Scientist: The target is a polymerase nucleotidyl transferase domain-containing protein from Hyphomicrobiales, and the binder is a nanobody, with each chain numbered sequentially.

Target: MNKINTLIHRRADDRRKTAQACVSRILRNAKARGVDISVVGSLAKNRFRVHSDVDLLVHGRTDPARRAMVERLVADQLRGTNIAYDLIFASDVSSERVQELLNDSV

Starting binder: EVQLVESGGGLVQPGRSLTLSCAASGFTGRFWIMGWYRQAPGKQRELVAAIASAKTYYADSVKGRFTISRDNAKNSIYLQMNSLRPEDTALYYCAAPGNNSIGGYWGQGTQVTVSS

Here is the predicted structure of the unmutated complex.
Amino acid sequence: MNKINTLIHRRADDRRKTAQACVSRILRNAKARGVDISVVGSLAKNRFRVHSDVDLLVHGRTDPARRAMVERLVADQLRGTNIAYDLIFASDVSSERVQELLNDSV
Amino acid sequence: EVQLVESGGGLVQPGRSLTLSCAASGFTGRFWIMGWYRQAPGKQRELVAAIASAKTYYADSVKGRFTISRDNAKNSIYLQMNSLRPEDTALYYCAAPGNNSIGGYWGQGTQVTVSS
């Protein structure tokens, strides 16, 4: 493997490890507040790349204040990492989206 | 460690019914979404049915014949398979994303064979 390919693989690996660490803190902090979160998408499927987003599924009913709290918690943990994220709230999920979410999560 | 265990497969005649079960063990939470996949020889694995809270998804090929259900107290899902056809023959797997963890879980599968 040439030097450029080696650096690309290491950068992706470091970013994945950073994302995993941040996500672990997010899950722990959310759990402490009674909120269960699942990791979905590329991080859940071990396909996390340099430009991948962190996709999180927030379980349960969520009022506007709780949504804002979760959004703030996630943004704070990912601040400074240059890792984008997407929050999917279970109460918003339509029957049509259930297929996509499960396929992306397993 | 987390395990998903399928059961209820077997050999049945066309037009008969089977109920598949999938029990989750080795964790303290609940799976928000779970589903049944199947893979026939030479085919790609396909999602057959999924359940998320009260919302369900069914593949067009099984809609009206199969019913997915959940028992949250047992962390289990079921697939009631009615009016079985030879093309339903496959290895059936249950799967779920991790709850409060990274990654997804798959069972080992249970064989369903629909033949005279």

What is the site like?

Colleague: It combines a hydrophobic helical face, including target Val98, Leu101 and Leu102, with a strand spanning Ile37 to Val39 and nearby loops and helices. The binder covers it with its framework and three binding loops, CDR1, CDR2 and CDR3. Every structure and binding outcome here is computed rather than measured.

Scientist: The starting binder is the current lead. Does Pro97→Phe/Gly104→Asp bind more tightly or more loosely?

Colleague: Far more loosely, by prediction. In CDR3, Pro97 rests against target Ser105, while Gly104 grazes Ser105 and Val106. An aromatic ring and a charge may be hard to fit there, but the variant has no reliable pose to inspect.

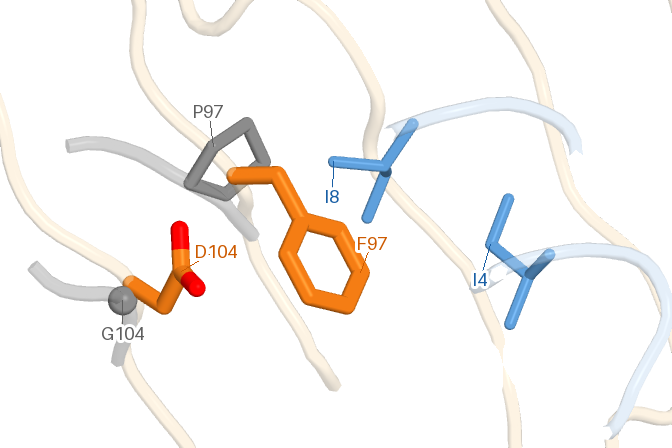
Pro97→Phe/Gly104→Asp near target Ile4 and Ile8, with the old binder overlaid on the new pose, old side chains gray, new ones orange and target residues blue. In every panel, a dashed line is a polar contact in that particular model; only those that persist from model to model count as bonds in the text.

Scientist: Would Gly35→Ser/Thr56→Val strengthen the grip?

Colleague: No, the predicted grip is much weaker. Gly35 in CDR1 skims target Leu102, and Thr56 in CDR2 skims target Ser95. No convincing complex forms, and such faint contacts don't explain why.

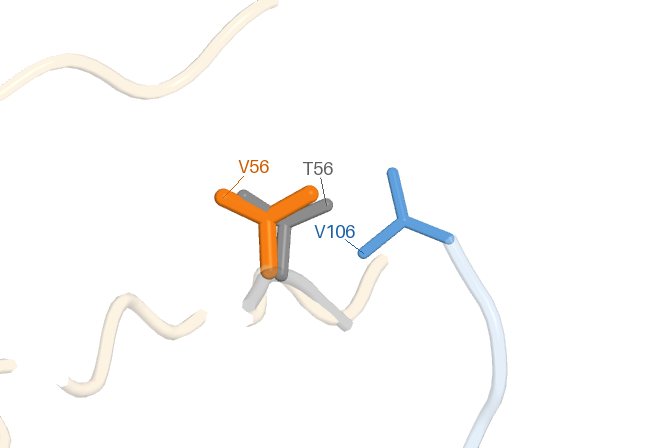
Thr56→Val near target Val106, overlaid in the new pose.

Scientist: Is Pro97→His/Ile102→Gln likely to strengthen binding?

Colleague: No, it is expected to weaken it greatly. In CDR3, Pro97 meets target Ser105, and Ile102 lies against target Gln20, Val23 and Val39. Both replacements are more polar, and losing proline may loosen the loop, though their placement is uncertain.

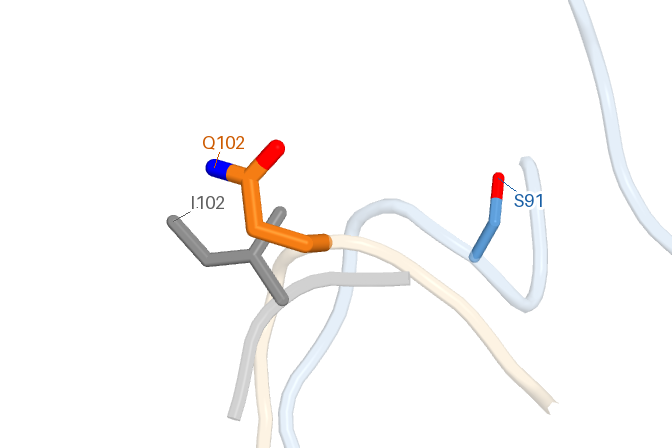
Ile102→Gln near target Ser91, overlaid in the new pose.

Scientist: Is Trp32→Gln/Ile102→Gln tighter or looser than the current lead?

Colleague: Neither; predicted binding is about the same, so the lead stays. Trp32 in CDR1 covers target Leu57, His59, Ala90, Val93 and Leu101, whereas Gln32 only brushes His59 and Gly60. Gln102 just reaches target Ala44. The pose shifts, and new contacts may compensate, including a backbone hydrogen bond between binder Gly103 and target Ala44.

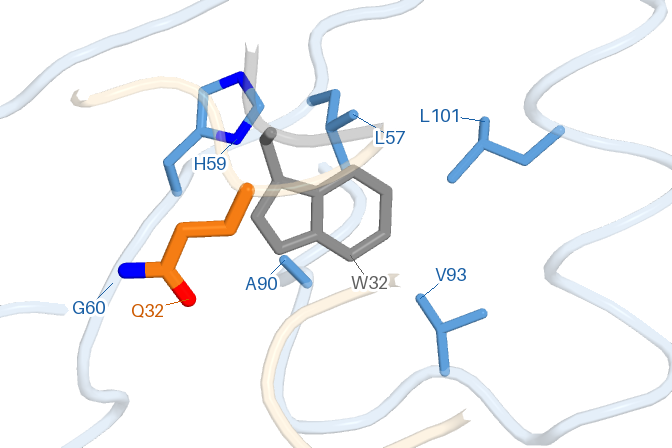
Trp32→Gln with target Leu57, His59, Gly60, Ala90, Val93 and Leu101.

Scientist: Would Trp32→Ser/Gly98→Ile give a firmer hold?

Colleague: No, the modelled hold is far weaker, with no dependable pose. Serine removes the broad aromatic surface. Gly98 in CDR3 hydrogen-bonds through its backbone to target Ser38, and a branched side chain may obstruct that approach.

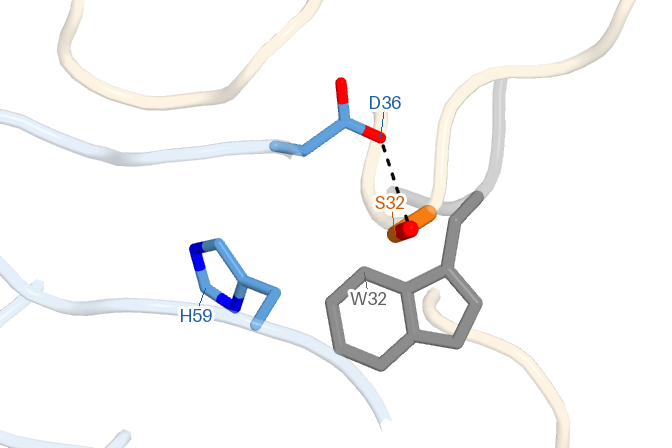
Trp32→Ser near target Asp36 and His59, overlaid in the new pose.

Scientist: Is Ile33→Thr/Gly104→Asn likely to help?

Colleague: No, predicted binding falls sharply, and the pose is unresolved. Ile33 in CDR1 sits against target Val98 and Leu102, which probably suit a hydrocarbon better than threonine's hydroxyl. The added bulk at binder position 104 could also contribute.

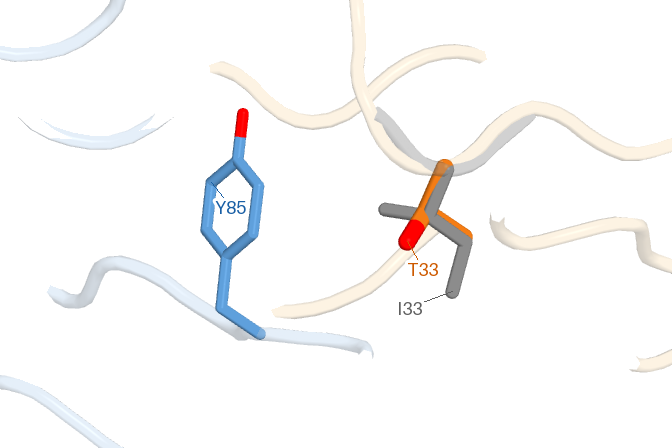
Ile33→Thr near target Tyr85, overlaid in the new pose.

Scientist: Does Tyr57→Val/Gly98→Ile tighten or loosen binding?

Colleague: It loosens it greatly in the prediction. Tyr57 in CDR2 lies across target Val98 and Gln99 and hydrogen-bonds to the latter. Valine lacks that reach and hydroxyl, while Ile98 may again crowd the target strand. No trustworthy pose emerges.

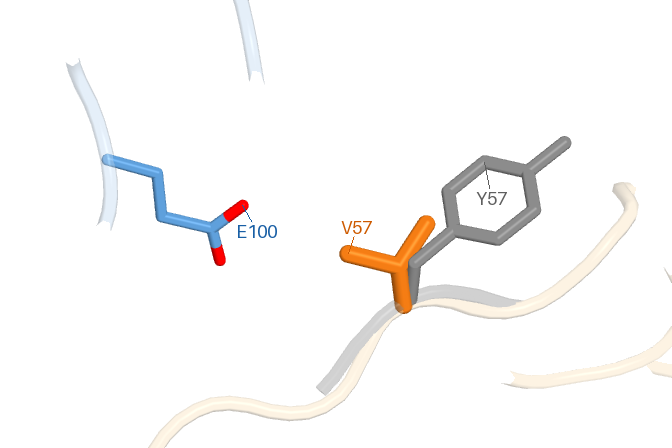
Tyr57→Val near target Glu100, overlaid in the new pose.

Scientist: Would Gly98→Ala/Ile102→Leu strengthen the grip?

Colleague: No, the computed grip is much weaker, without a credible pose. Leucine keeps the hydrophobic character that faces target Val23 and Val39. That casts suspicion on the methyl added beside the backbone bond to target Ser38, although this trial cannot separate the mutations.

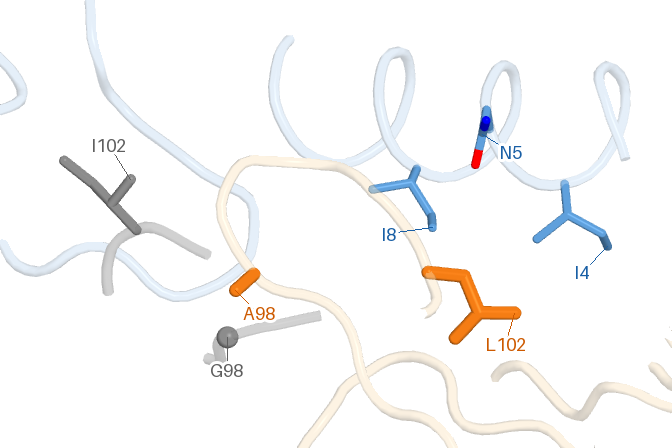
Gly98→Ala/Ile102→Leu near target Ile4, Asn5 and Ile8, overlaid in the new pose.

Scientist: Is Pro97→Arg/Ser101→Ala likely to improve binding?

Colleague: No, a large loss is predicted. Ser101 in CDR3 only grazes target Leu27 and Val39. Trading the compact proline at target Ser105 for a long, charged arginine may disturb the loop, but the new contacts are uncertain.

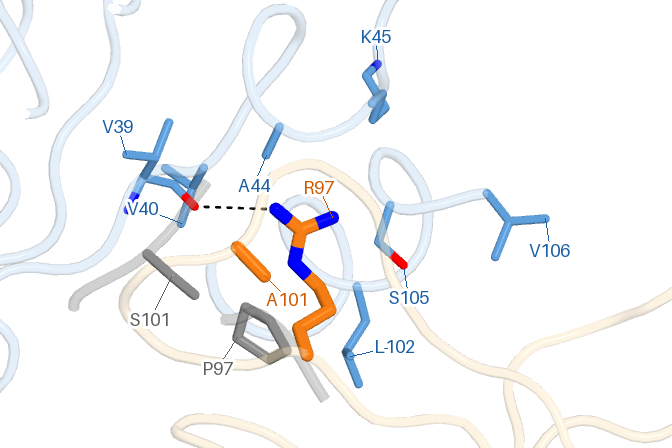
Pro97→Arg/Ser101→Ala with target Val39, Val40, Ala44, Lys45, Leu102, Ser105 and Val106.

Scientist: Does Ala52→Leu/Asn99→Ser bind more tightly or more loosely?

Colleague: Far more tightly, by prediction, and it becomes the current lead. In CDR2, Ala52 reaches only target Val98, while Leu52 also reaches Leu57 and Val93, plausibly burying more hydrophobic surface. In CDR3, Ser99 gives up asparagine's hydrogen bond to target His59. Binder Trp32 also leaves target Leu57, Ala90 and Leu101 and meets Asp36. Neither mutation is tested alone.

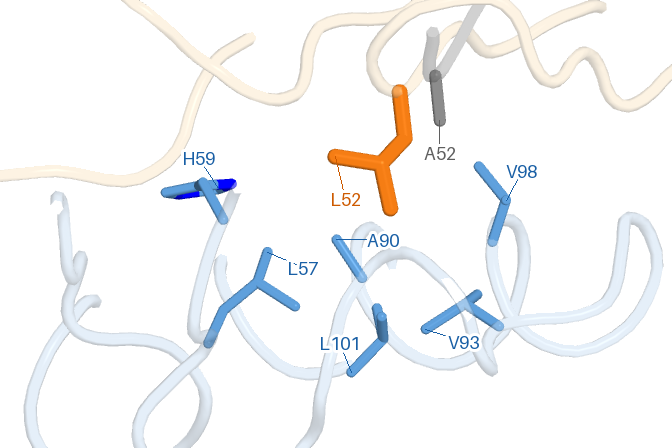
Ala52→Leu with target Leu57, His59, Ala90, Val93, Val98 and Leu101.

Scientist: Would adding Ile33→Asp/Gly104→His strengthen that grip?

Colleague: No, it weakens the predicted grip severely and leaves no reliable pose. Ile33 now nestles against target Leu101 and Leu102, where burying a carboxylate would probably be costly. Histidine also adds bulk near target Ser105 and Val106.

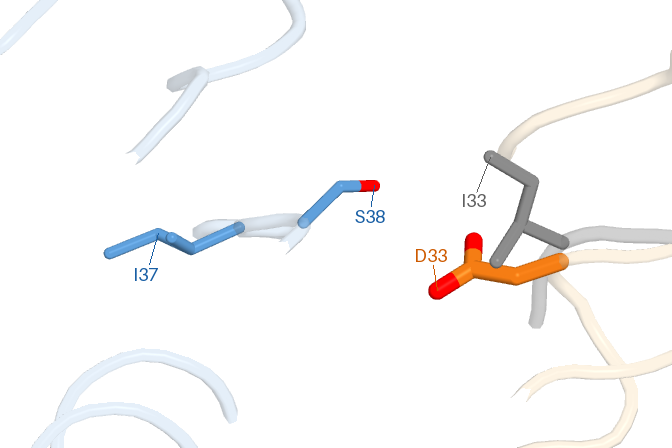
Ile33→Asp near target Ile37 and Ser38, overlaid in the new pose.

Scientist: Is Gly103→Pro/Gly104→Asn likely to strengthen binding?

Colleague: No, modelled binding is far weaker. Both glycines touch the target only lightly. Pro103 brushes target Asp104, and binder Asn104 hydrogen-bonds to the backbone of target Leu101 and Leu102. However, the pose shifts, and framework Tyr37 loses its bond to target Asn103. The glycines may matter mainly for loop shape.

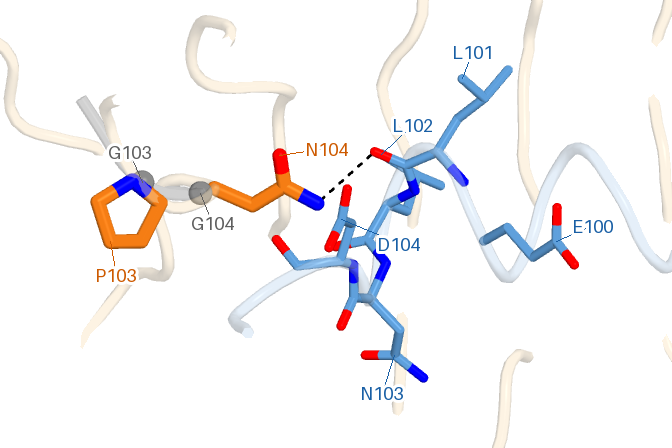
Gly103→Pro/Gly104→Asn near target Glu100 through Asp104, overlaid in the new pose.

Scientist: Is Ile33→Trp/Lys55→Asn tighter or looser?

Colleague: Looser, the prediction says. Lys55 in CDR2 hydrogen-bonds to the backbone of target Ala90, Ser91 and Val93. In a shifted pose, Asn55 bonds to target Asp36 instead, and Trp33 meets target Ser105 and Val106 rather than the two leucines. The larger ring may not fit isoleucine's place.

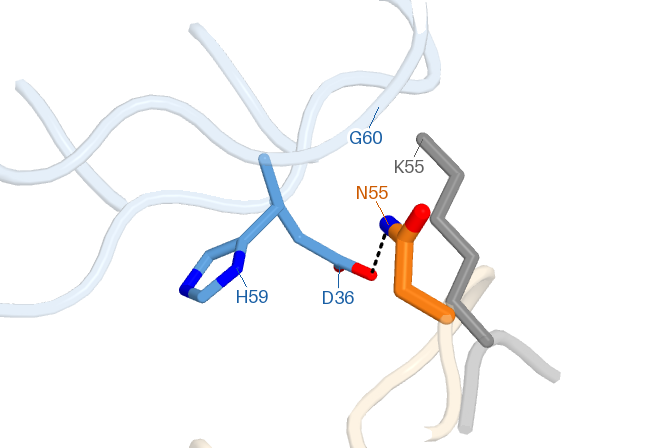
Lys55→Asn near target Asp36, His59 and Gly60, overlaid in the new pose.

Scientist: Would Trp32→Pro/Ser99→Pro give a firmer hold?

Colleague: Yes, the predicted hold is stronger, making this the current lead. Trp32 leans on target Asp36 and His59, while Pro32 fits against Ser38, Leu57 and His59. Ser99 has no stable contact, and Pro99 only skims target Ile37 and Ser38. The prolines may steady their loops, since binder Thr28 and Asn100 gain hydrogen bonds to target Lys31 and Asp36, respectively.

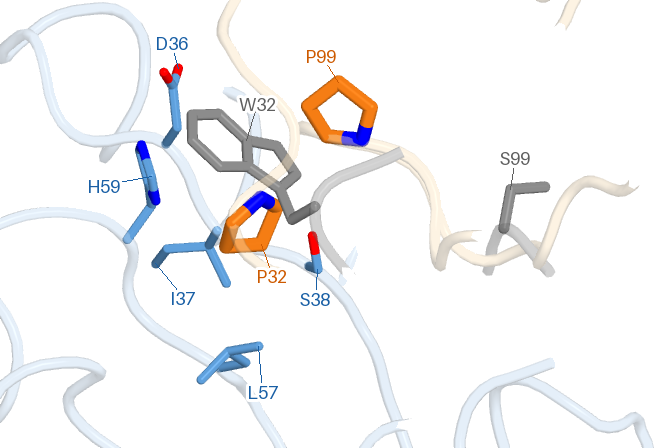
Trp32→Pro/Ser99→Pro with target Asp36, Ile37, Ser38, Leu57 and His59.

Scientist: Is Tyr57→Phe/Gly104→Ser likely to improve on that?

Colleague: No, expected binding drops steeply, with no clear pose. Phenylalanine keeps the ring but lacks the hydroxyl for bonding to target Gln99. Serine may restrict the loop near target Ala44 and Ser105. Either could be responsible.

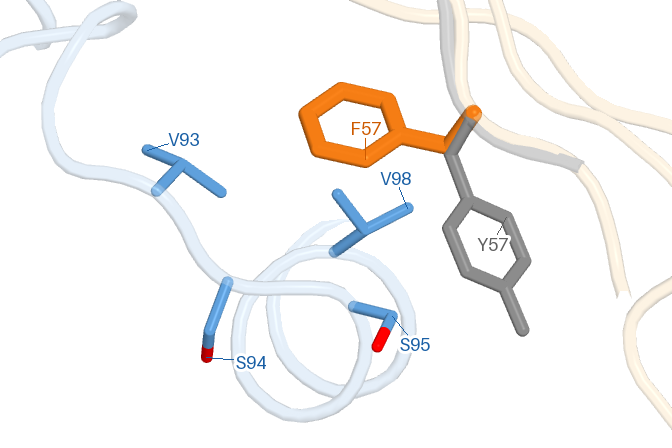
Tyr57→Phe near target Val93, Ser94, Ser95 and Val98, overlaid in the new pose.

Scientist: Does Ser101→Gly/Gly103→Ser tighten or loosen binding?

Colleague: It loosens predicted binding greatly. Both positions make only glancing contacts before and after, around target Val39 and Ala44. The cost may be indirect: binder Thr28, Pro32 and Pro97 lose contact with target Lys31, His59 and Ser38, respectively. A new salt bridge from binder Arg30 to target Asp36 apparently cannot compensate.

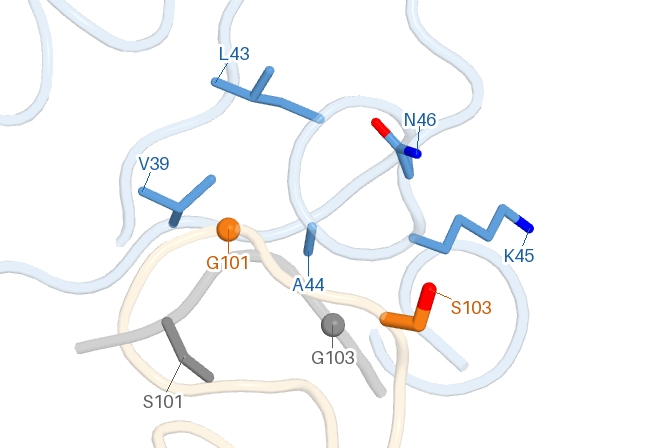
Ser101→Gly/Gly103→Ser with target Val39 and Leu43 through Asn46.

Scientist: Would Ala95→Val/Asn100→Tyr strengthen the grip?

Colleague: No, the computed grip is far weaker. Asn100 in CDR3 hydrogen-bonds to target Asp36 and the backbone of Ile37, whereas Tyr100 merely grazes Ala44. The pose shifts, and Val95 meets target Leu102 in place of alanine's contact with Val106. A bulky ring probably cannot reproduce the small amide's bonding.

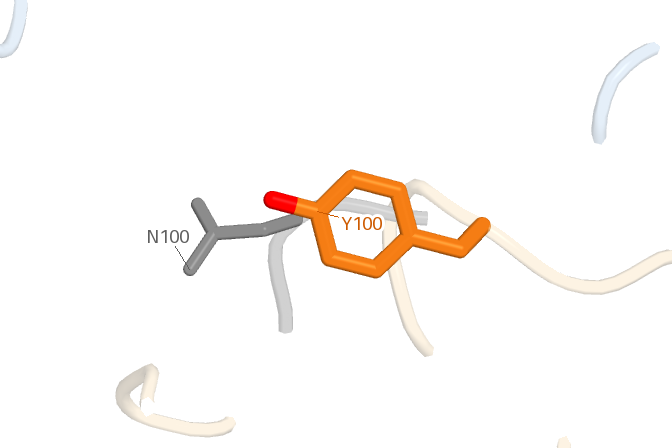
Asn100→Tyr overlaid in the new pose, with no target residue close enough to draw.

Scientist: Is Gly35→His/Tyr57→Asp likely to help?

Colleague: No, much weaker binding is predicted, and the pose is uncertain. Histidine may crowd the space by target Leu102, while aspartate replaces the ring over target Val98 and Gln99 with a short, charged group.

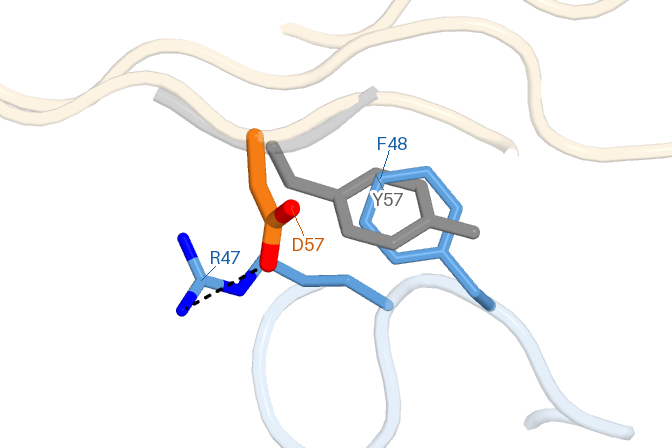
Tyr57→Asp near target Arg47 and Phe48, overlaid in the new pose.

Scientist: Does Ala50→Ile/Leu52→Ala bind more tightly or more loosely?

Colleague: Far more loosely in the prediction, with no convincing pose. Ala50 in CDR2 lightly touches target Val98 and Leu102, so isoleucine may overfill that space. Shortening Leu52 probably sacrifices some of its packing against target Val93 and Val98.

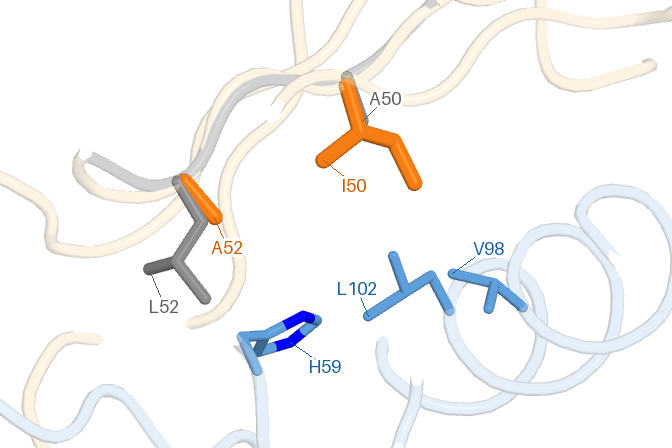
Ala50→Ile/Leu52→Ala with target His59, Val98 and Leu102.

Scientist: Which variant ranks highest overall?

Colleague: The one carrying Trp32→Pro/Ala52→Leu/Asn99→Pro. Its predicted binding is far better than the starting binder's, with moderate confidence in the interface.

Final binder: EVQLVESGGGLVQPGRSLTLSCAASGFTGRFPIMGWYRQAPGKQRELVAAILSAKTYYADSVKGRFTISRDNAKNSIYLQMNSLRPEDTALYYCAAPGPNSIGGYWGQGTQVTVSS

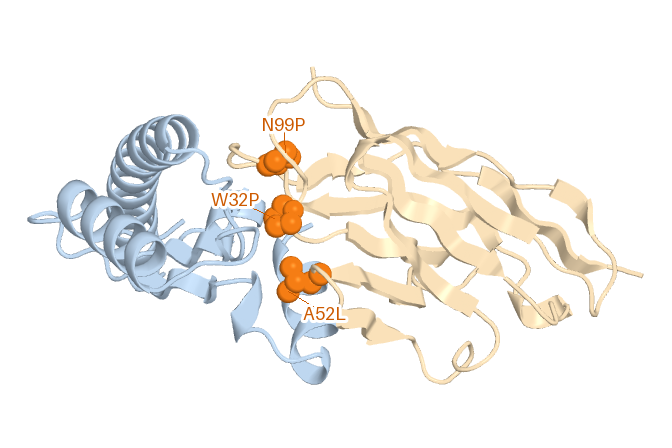
The final complex, with the target pale blue, the binder pale orange and side chains that differ from the start as orange spheres.

Scientist: What does this target want from a binder?

Colleague: The predictions favor hydrophobic cover for the helical face: binder Ile33 against target Leu101 and Leu102, Leu52 against target Val93 and Val98, and Tyr57 over target Val98 and Gln99. Framework Tyr37 and Trp106 extend that cover to target Val106. Around it, they favor hydrogen bonds from a long Lys55 to the target backbone, and from a compact Asn100 to target Asp36 and Ile37.

They also favor prolines at binder positions 32, 97 and 99, and glycines at 35, 98, 103 and 104. Because the mutations come in pairs, these individual preferences remain inferences. The predictions argue against enlarging those glycines, putting polar or oversized side chains at binder position 33, or giving up Tyr57.